# Reading a nanobody interface on a JAB domain protein

An arginine, set in a helix just after a histidine and a proline, is the landmark of this site on a JAB domain-containing protein from Bacillales. The binder is a nanobody, numbered sequentially along its chain rather than by an antibody scheme. All structures and binding outcomes here are computed, not measured.

Target sequence: MVQEVEARYVIRCPEDAAKTAARFIGDDDREVFFVMCLNTKNEVVAVHRCHVGALNMSVVHPREVFKVAILNNAASIIVAHQYPSGNVTPSREDVEITQRLAETGKIIGIEVLDHVIINYKAEYTSLRERGVFLE

Starting nanobody: QVQLVESGGGLVQPGGSLRLSCAASGFTLSKYFSSWVRQAPGEGFEWVSSIGAAGFTRDGDSAKGRFTTSRDDAKNTLYLQMSNLQPEDTGVYYCATILGFDDADLDISWGQGTQVTVSS

The predicted pose of the binder on its target:
């Protein structure tokens, strides 16, 4: 599900990303994976829920993520993931999908700025801050 | 068989120009998203530009104002017109096309690359 965003949310840091993603989670306590599409001014222009409910991170596919990004002419994306527990500790699968997405983004010119593990209170872990994105 | 073949690279002096070609066979380029990517010696890949199925282009920071990406649908060929080349532009240039959105992962076809060397 892609939502057009009427308010302009500007992402300057991982905390901004987490707060913005939390607004689109609402009170949903299921596992959710989000793609936030950004323009060249780091404004969120679209949000896409890749999967809701019994999400297996090994089946989140780069094609689903980048199809939305391409269709929305994104300059960059941020991905966000919520676990039902509200725990913001990244899993091994979170690291693996992050690295796959980052590699693909370098090829197609849609940079993955961060992957944030979030909860509805906007508590978060940034995988970029954890050193998951290799140069 | 799906194939992408780059050509047009070579040795050029700083300030010079080259036009790279990427000829596609086995599929119709205009149905897919394609990009130009380069790799300098000892470096990772750097995105240069992209062109969508509808023909809209995006340029990377290093390409803006100097490089133009286009597609000739009749010839099933991508082009990268490069001008005002500098030594920092030296590297192998690849075209890459995203062929699949129906797989578990992206299905990307790559060409073999063409060498561009900018040197006095």
């Amino acid at each position: 599900m892609v939502q057009e965003v009427e308010a302009r949310y500007v992402i300057r840091c991982p905390e901004d990303a987490a707060k913005t993603a939390a607004r689109f989670i609402g009170d949903d306590d299921r596992e959710v994976f989000f793609v936030m599409c950004l323009n060249t001014k780091n404004e969120v222009v679209a949000v896409h829920r890749c999967h809701v409910g019994a999400l297996n991170m090994s089946v989140v596919h780069p094609r689903e993520v980048f199809k939305v990004a391409i269709l929305n002419n994104a300059a960059s994306i941020i991905v966000a993931h919520q676990y039902p527990s509200g725990n913001v500790t990244p899993s091994r699968e979170d690291v693996e999908i992050t690295q796959r997405l980052a590699e693909t983004g370098k090829i197609i010119g849609i940079e993955v700025l961060d992957h944030v593990i979030i909860n509805y209170k906007a508590e978060y872990t940034s995988l970029r801050e954890r050193g998951v994105f290799l140069e | 068989q799906v194939q992408l073949v780059e050509s047009g690279g070579g040795l050029v002096q700083p300030g010079g120009s080259l036009r790279l070609s990427c000829a596609a066979s086995g599929f119709t380029l205009s149905k897919y998203f394609s990009s130009w990517v380069r790799q300098a010696p000892g470096e990772g890949f750097e995105w240069v530009s992209s062109i969508g199925a509808a023909g809209f282009t995006r340029d990377g920071d290093s390409a803006k104002g100097r490089f133009t990406t286009s597609r000739d649908d009749a010839k099933n060929t991508l082009y990268l017109q490069m001008s005002n080349l500098q030594p920092e532009d030296t590297g192998v240039y690849y075209c890459a096309t995203i062929l699949g959105f129906d797989d578990a992962d992206l299905d990307i076809s790559w060409g073999q690359g063409t060498q561009v060397t900018v040197s006095s």

Swaps are always in the nanobody. Each design is built on, and compared with, the template: the best design so far.

## 1. F33→D

What does an acid do at this CDR1 position?

Prediction: The design ranks lower, with no reliable pose. F33 rests against target I70 and I108, and a small, charged side chain probably suits those greasy neighbours poorly.

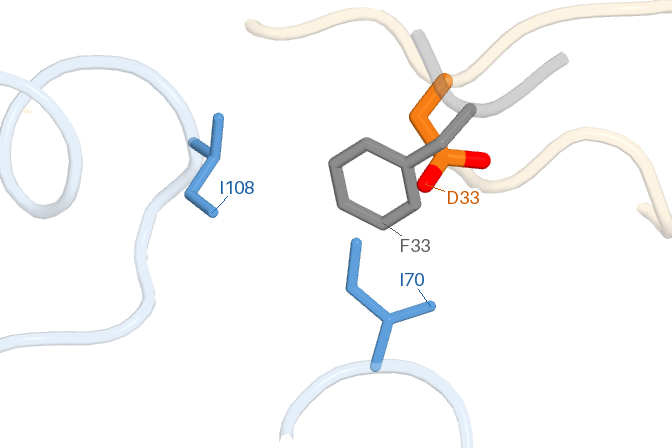
F33→D near target I70 and I108, with the old side chain gray, the new one orange and target residues blue. Each close-up shows one of several predicted models, with close polar atoms joined by dashes; the text follows the consensus of the predictions, so the two can differ.

## 2. F101→W, D102→K, D105→N

How does CDR3 respond to a larger ring and altered charges?

Prediction: Computed binding goes down, and the placement is uncertain. In the template, F101 touches target R63 and K67, the backbones of F101 and D102 hydrogen-bond to R63, and D105 meets target P62 and salt-bridges to target R100. Removing acids near basic residues may hurt, but no swap is isolated.

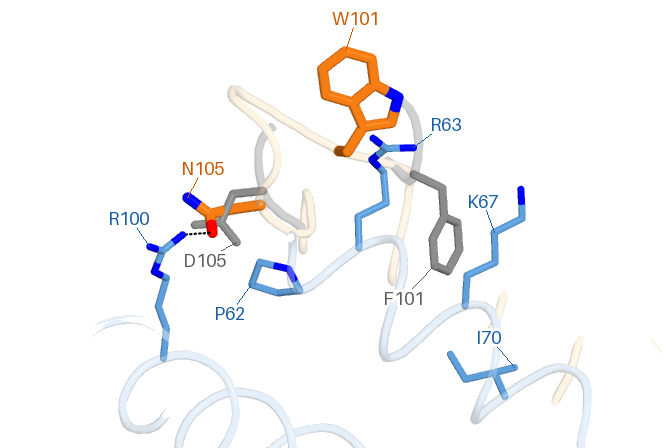
F101→W and D105→N near target P62, R63, K67, I70 and R100.

## 3. S50→P

What follows from a proline in CDR2?

Prediction: The modelled interaction gets weaker, without a dependable pose. S50 only grazes target I108, so contacts explain little; proline may strain the nanobody's backbone.

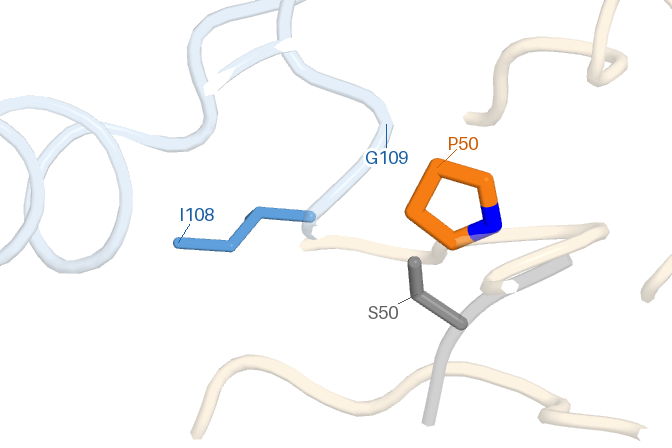
S50→P near target I108 and G109.

## 4. F101→W, D103→E, I108→Q

How do these CDR3 swaps fare together?

Prediction: Predicted affinity is lower, and the docking is unresolved. F101 and D103 bond to target R63 through their backbones, while the nanobody's I108 leans on target I107. Glutamine puts a polar group into that hydrophobic contact, though any of the swaps could be responsible.

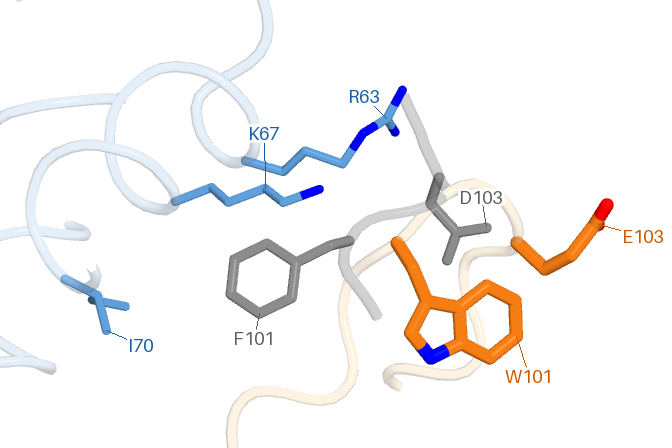
F101→W and D103→E laid onto the template's pose, near target R63, K67 and I70.

## 5. F33→M, R58→S, A104→Y

What happens with a swap in each CDR?

Prediction: This design ranks lower and has no trustworthy placement. It removes the ring beside target I70 and I108, and the arginine that touches target A75 and bonds to the target G109 backbone. It also enlarges A104, whose backbone bonds to target H61. These effects cannot be separated.

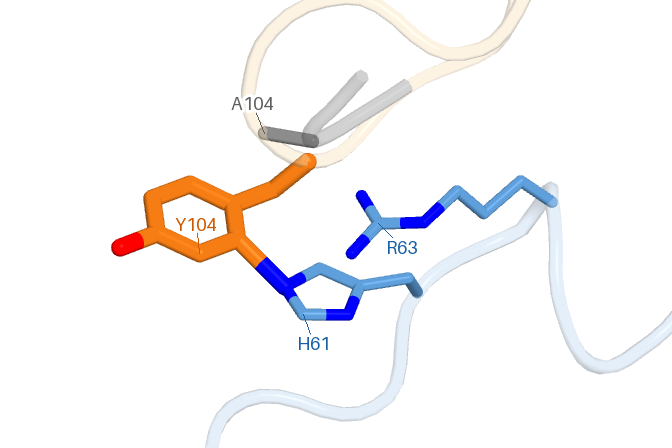
A104→Y near target H61 and R63.

## 6. S50→F

What does an aromatic ring do at this CDR2 position?

Prediction: Computed binding goes down, with the pose in doubt. Serine hardly reaches target I108, but that need not mean there is room to fill. Both phenylalanine and proline may fit badly where a small polar residue sits.

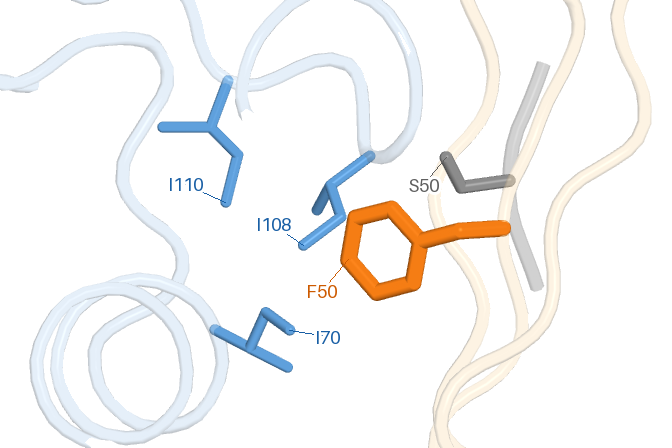
S50→F near target I70, I108 and I110.

## 7. S35→R, S50→P, A104→V

How does the nanobody take this combination across its CDRs?

Prediction: The modelled interaction gets weaker, and no convincing pose emerges. Arginine is a bulky, charged replacement for S35, which bonds to the target I107 backbone. Valine adds branching beside target H61. Since S50→P ranks lower alone, neither other swap can be judged.

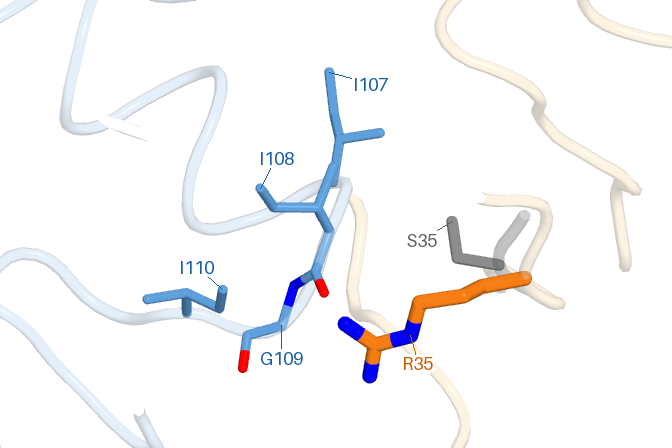
S35→R laid onto the template's pose, near target I107, I108, G109 and I110.

## 8. I108→N

What comes of an amide at this CDR3 position?

Prediction: Predicted affinity is lower, with no settled pose. The nanobody's I108 lies against target I107. Together with the glutamine in design 4, this suggests that the contact prefers a hydrophobic side chain.

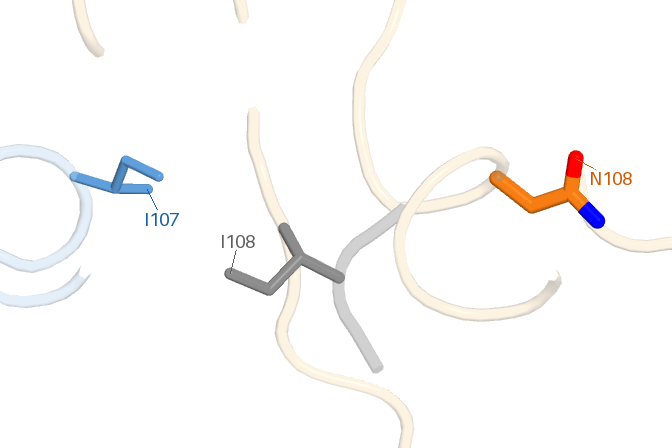
I108→N laid onto the template's pose, near target I107.

## 9. L106→Q

How does glutamine compare with leucine in CDR3?

Prediction: It ranks lower, and its placement is unreliable. L106 nestles against target P62, R63 and T104, where a polar amide probably cannot replace leucine's nonpolar packing.

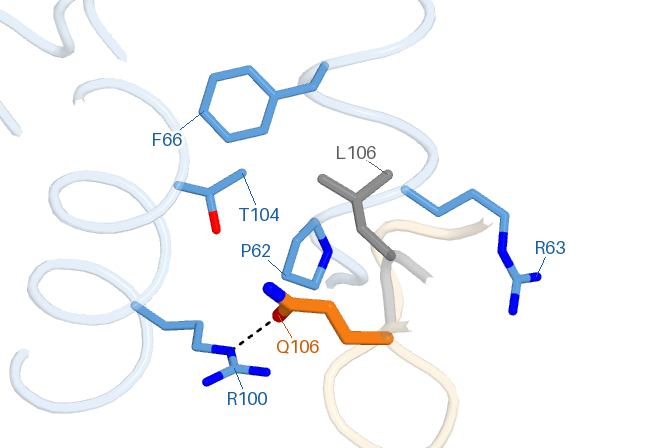
L106→Q near target P62, R63, F66, R100 and T104.

## 10. F33→Y

What does a hydroxyl on the CDR1 ring do?

Prediction: Computed binding goes up. Tyrosine keeps the contact with target I70 and I108 and adds a hydrogen bond to the latter's backbone. That apparently outweighs the loss of the bond from S35 to target I107. This design becomes the template.

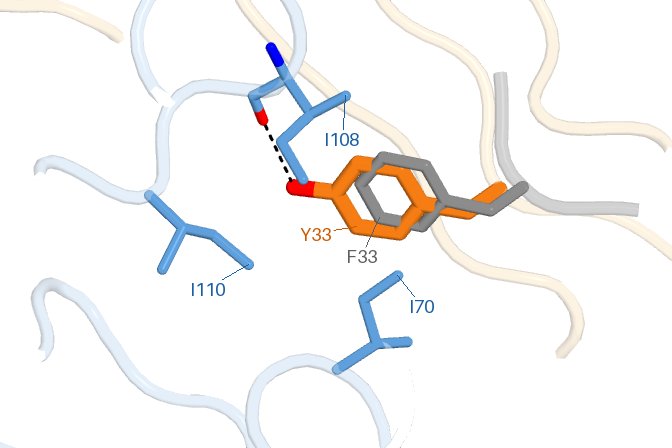
F33→Y near target I70, I108 and I110.

## 11. Y33→L

How does leucine compare with tyrosine here?

Prediction: The modelled interaction gets weaker, and the pose becomes uncertain. Leucine is hydrophobic, but lacks both the broad ring that covers target I70 and I108 and the hydroxyl for backbone bonding. Greasiness alone seems insufficient.

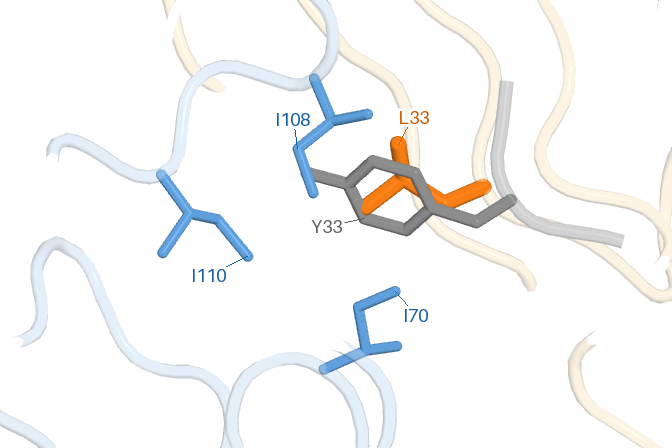
Y33→L near target I70, I108 and I110.

## 12. S35→V

What happens when this CDR1 serine becomes valine?

Prediction: Predicted affinity is much higher. In this template S35 merely brushes target I107 and I108, whereas valine sits firmly against target I108. A compact nonpolar group probably completes the hydrophobic patch, even though framework V37 leaves target I107 and S50 loses a bond to the target I108 backbone. V35 is carried forward.

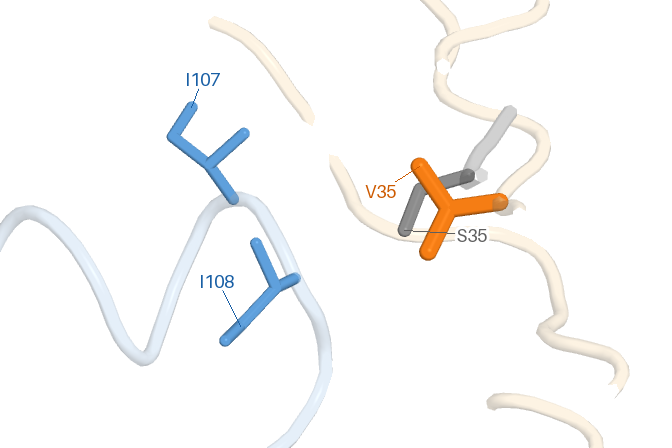
S35→V near target I107 and I108.

## 13. I98→V, G100→W, D103→E

What results from resizing these CDR3 side chains?

Prediction: The design ranks higher. W100 lies along target K67 and I70, where glycine had no steady contact. Position 98 shifts from target I108 to I70, and position 103 trades its backbone bond to target R63 for a faint touch on K67.

Elsewhere, Y33 reaches target I110, D105 salt-bridges to R63, and F101 leaves R63, K67 and I70. Tryptophan plausibly takes over that surface, but the credit belongs to the group, and all three swaps enter the template.

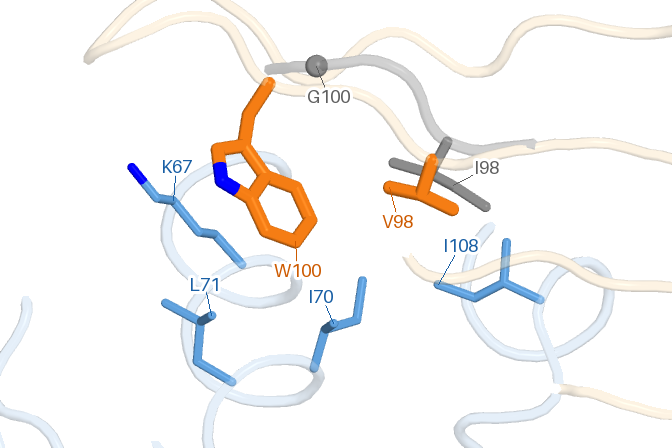
I98→V and G100→W near target K67, I70, L71 and I108.

## 14. Y33→L

How does leucine fare at position 33 in the updated template?

Prediction: Computed binding goes down. L33 retains target I70 but gives up target I108, I110 and the backbone hydrogen bond. V98 picks up target I108, apparently without compensating, and the salt bridge from D105 to target R63 disappears.

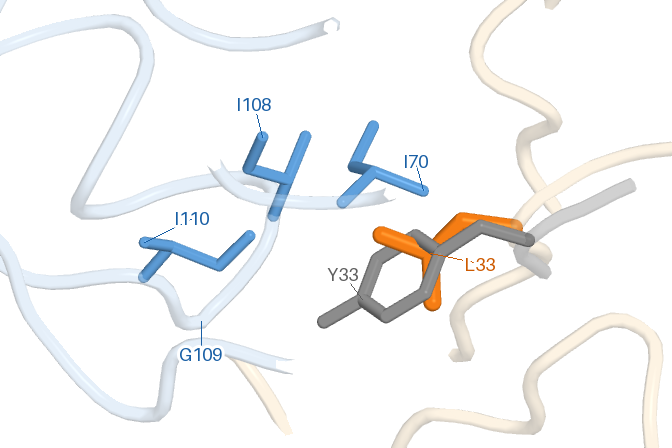
Y33→L near target I70, I108, G109 and I110.

## 15. R58→Y

What does a ring do in place of the CDR2 arginine?

Prediction: Predicted affinity is lower. Arginine touches target A75 and hydrogen-bonds to the target G109 backbone; tyrosine only skims target N73. S50 regains its bond to target I108, while D105 loses its bridge to target R63. The rigid ring seems unable to copy arginine's reach.

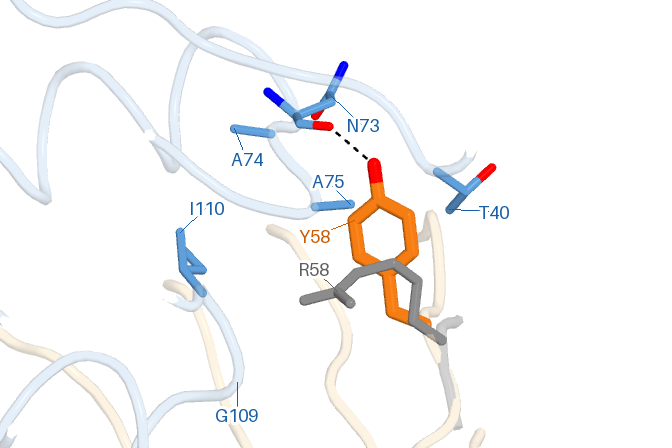
R58→Y near target T40, N73, A74, A75, G109 and I110.

## 16. R58→V

What about a short, branched residue there?

Prediction: The modelled interaction gets weaker. Valine makes no lasting target contact, and S50 and D105 change as in design 15. Both results suggest that this target loop needs a long, flexible hydrogen-bond donor.

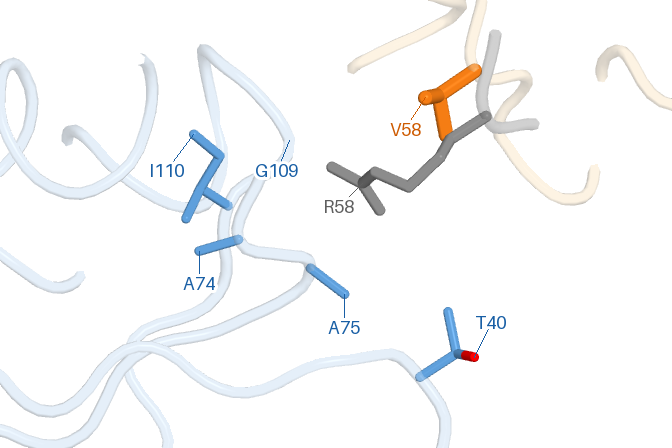
R58→V near target T40, A74, A75, G109 and I110.

## 17. L106→V

What follows from shortening this CDR3 leucine?

Prediction: The design ranks higher. In this template leucine contacts only target R63, while valine settles against target P62, F66 and T104. W100 gains packing on R63, and the backbones of W100 and D102 bond to it, although D105's bridge to R63 is lost. Unlike glutamine, valine stays nonpolar, and its size may let CDR3 seat more closely. This becomes the template.

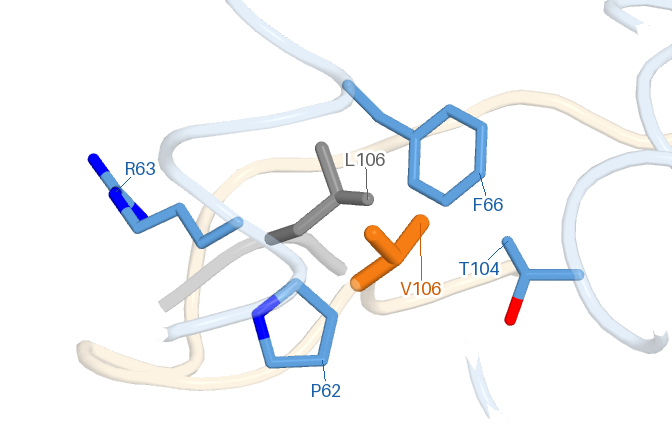
L106→V near target P62, R63, F66 and T104.

## 18. S34→T

What does an added methyl do at this CDR1 position?

Prediction: Computed binding is essentially unchanged. Neither serine nor threonine steadily touches the target, which probably explains why. The template keeps S34.

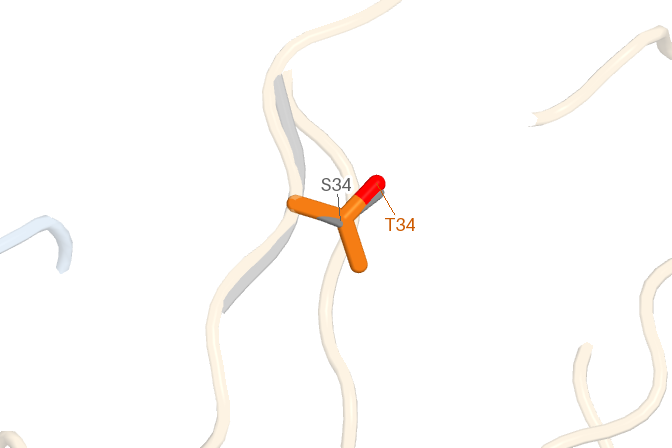
S34→T, with no target residue close enough to be drawn.

## What this target wants

Design 17 is the best overall. It carries F33→Y, S35→V, I98→V, G100→W, D103→E and L106→V, ranks far higher than the start, and has a confidently predicted interface.

Final nanobody: QVQLVESGGGLVQPGGSLRLSCAASGFTLSKYYSVWVRQAPGEGFEWVSSIGAAGFTRDGDSAKGRFTTSRDDAKNTLYLQMSNLQPEDTGVYYCATVLWFDEADVDISWGQGTQVTVSS

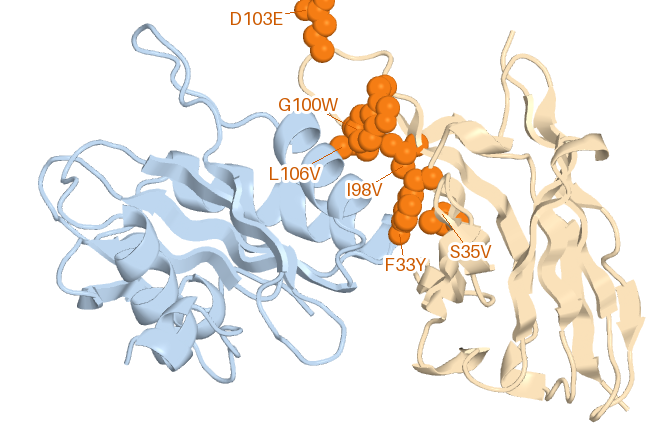
The final complex, with the target pale blue, the nanobody pale orange and side chains that differ from the start as orange spheres.

The predictions favor hydrophobic cover for the target's isoleucines, with hydrogen bonds to the backbone nearby. Nanobody position 33 does best with tyrosine, which offers both, and position 35 with compact valine. Framework F45, W47 and W110 add aromatic contacts around target I107 to G109. Position 58 favors arginine for reaching target A75 and G109.

In CDR3, the predictions favor small, nonpolar V106 against target P62, F66 and T104. W100 spans target R63, F66, K67 and I70, though it is never tested alone. Target R63 is held by the backbones of W100, D102 and A104, and acidic D105 pairs with target R100. A salt bridge to R63 appears dispensable.

On the nanobody, the predictions argue against aspartate or leucine at 33, proline or phenylalanine at 50, tyrosine or valine at 58, and polar amides at 106 or 108.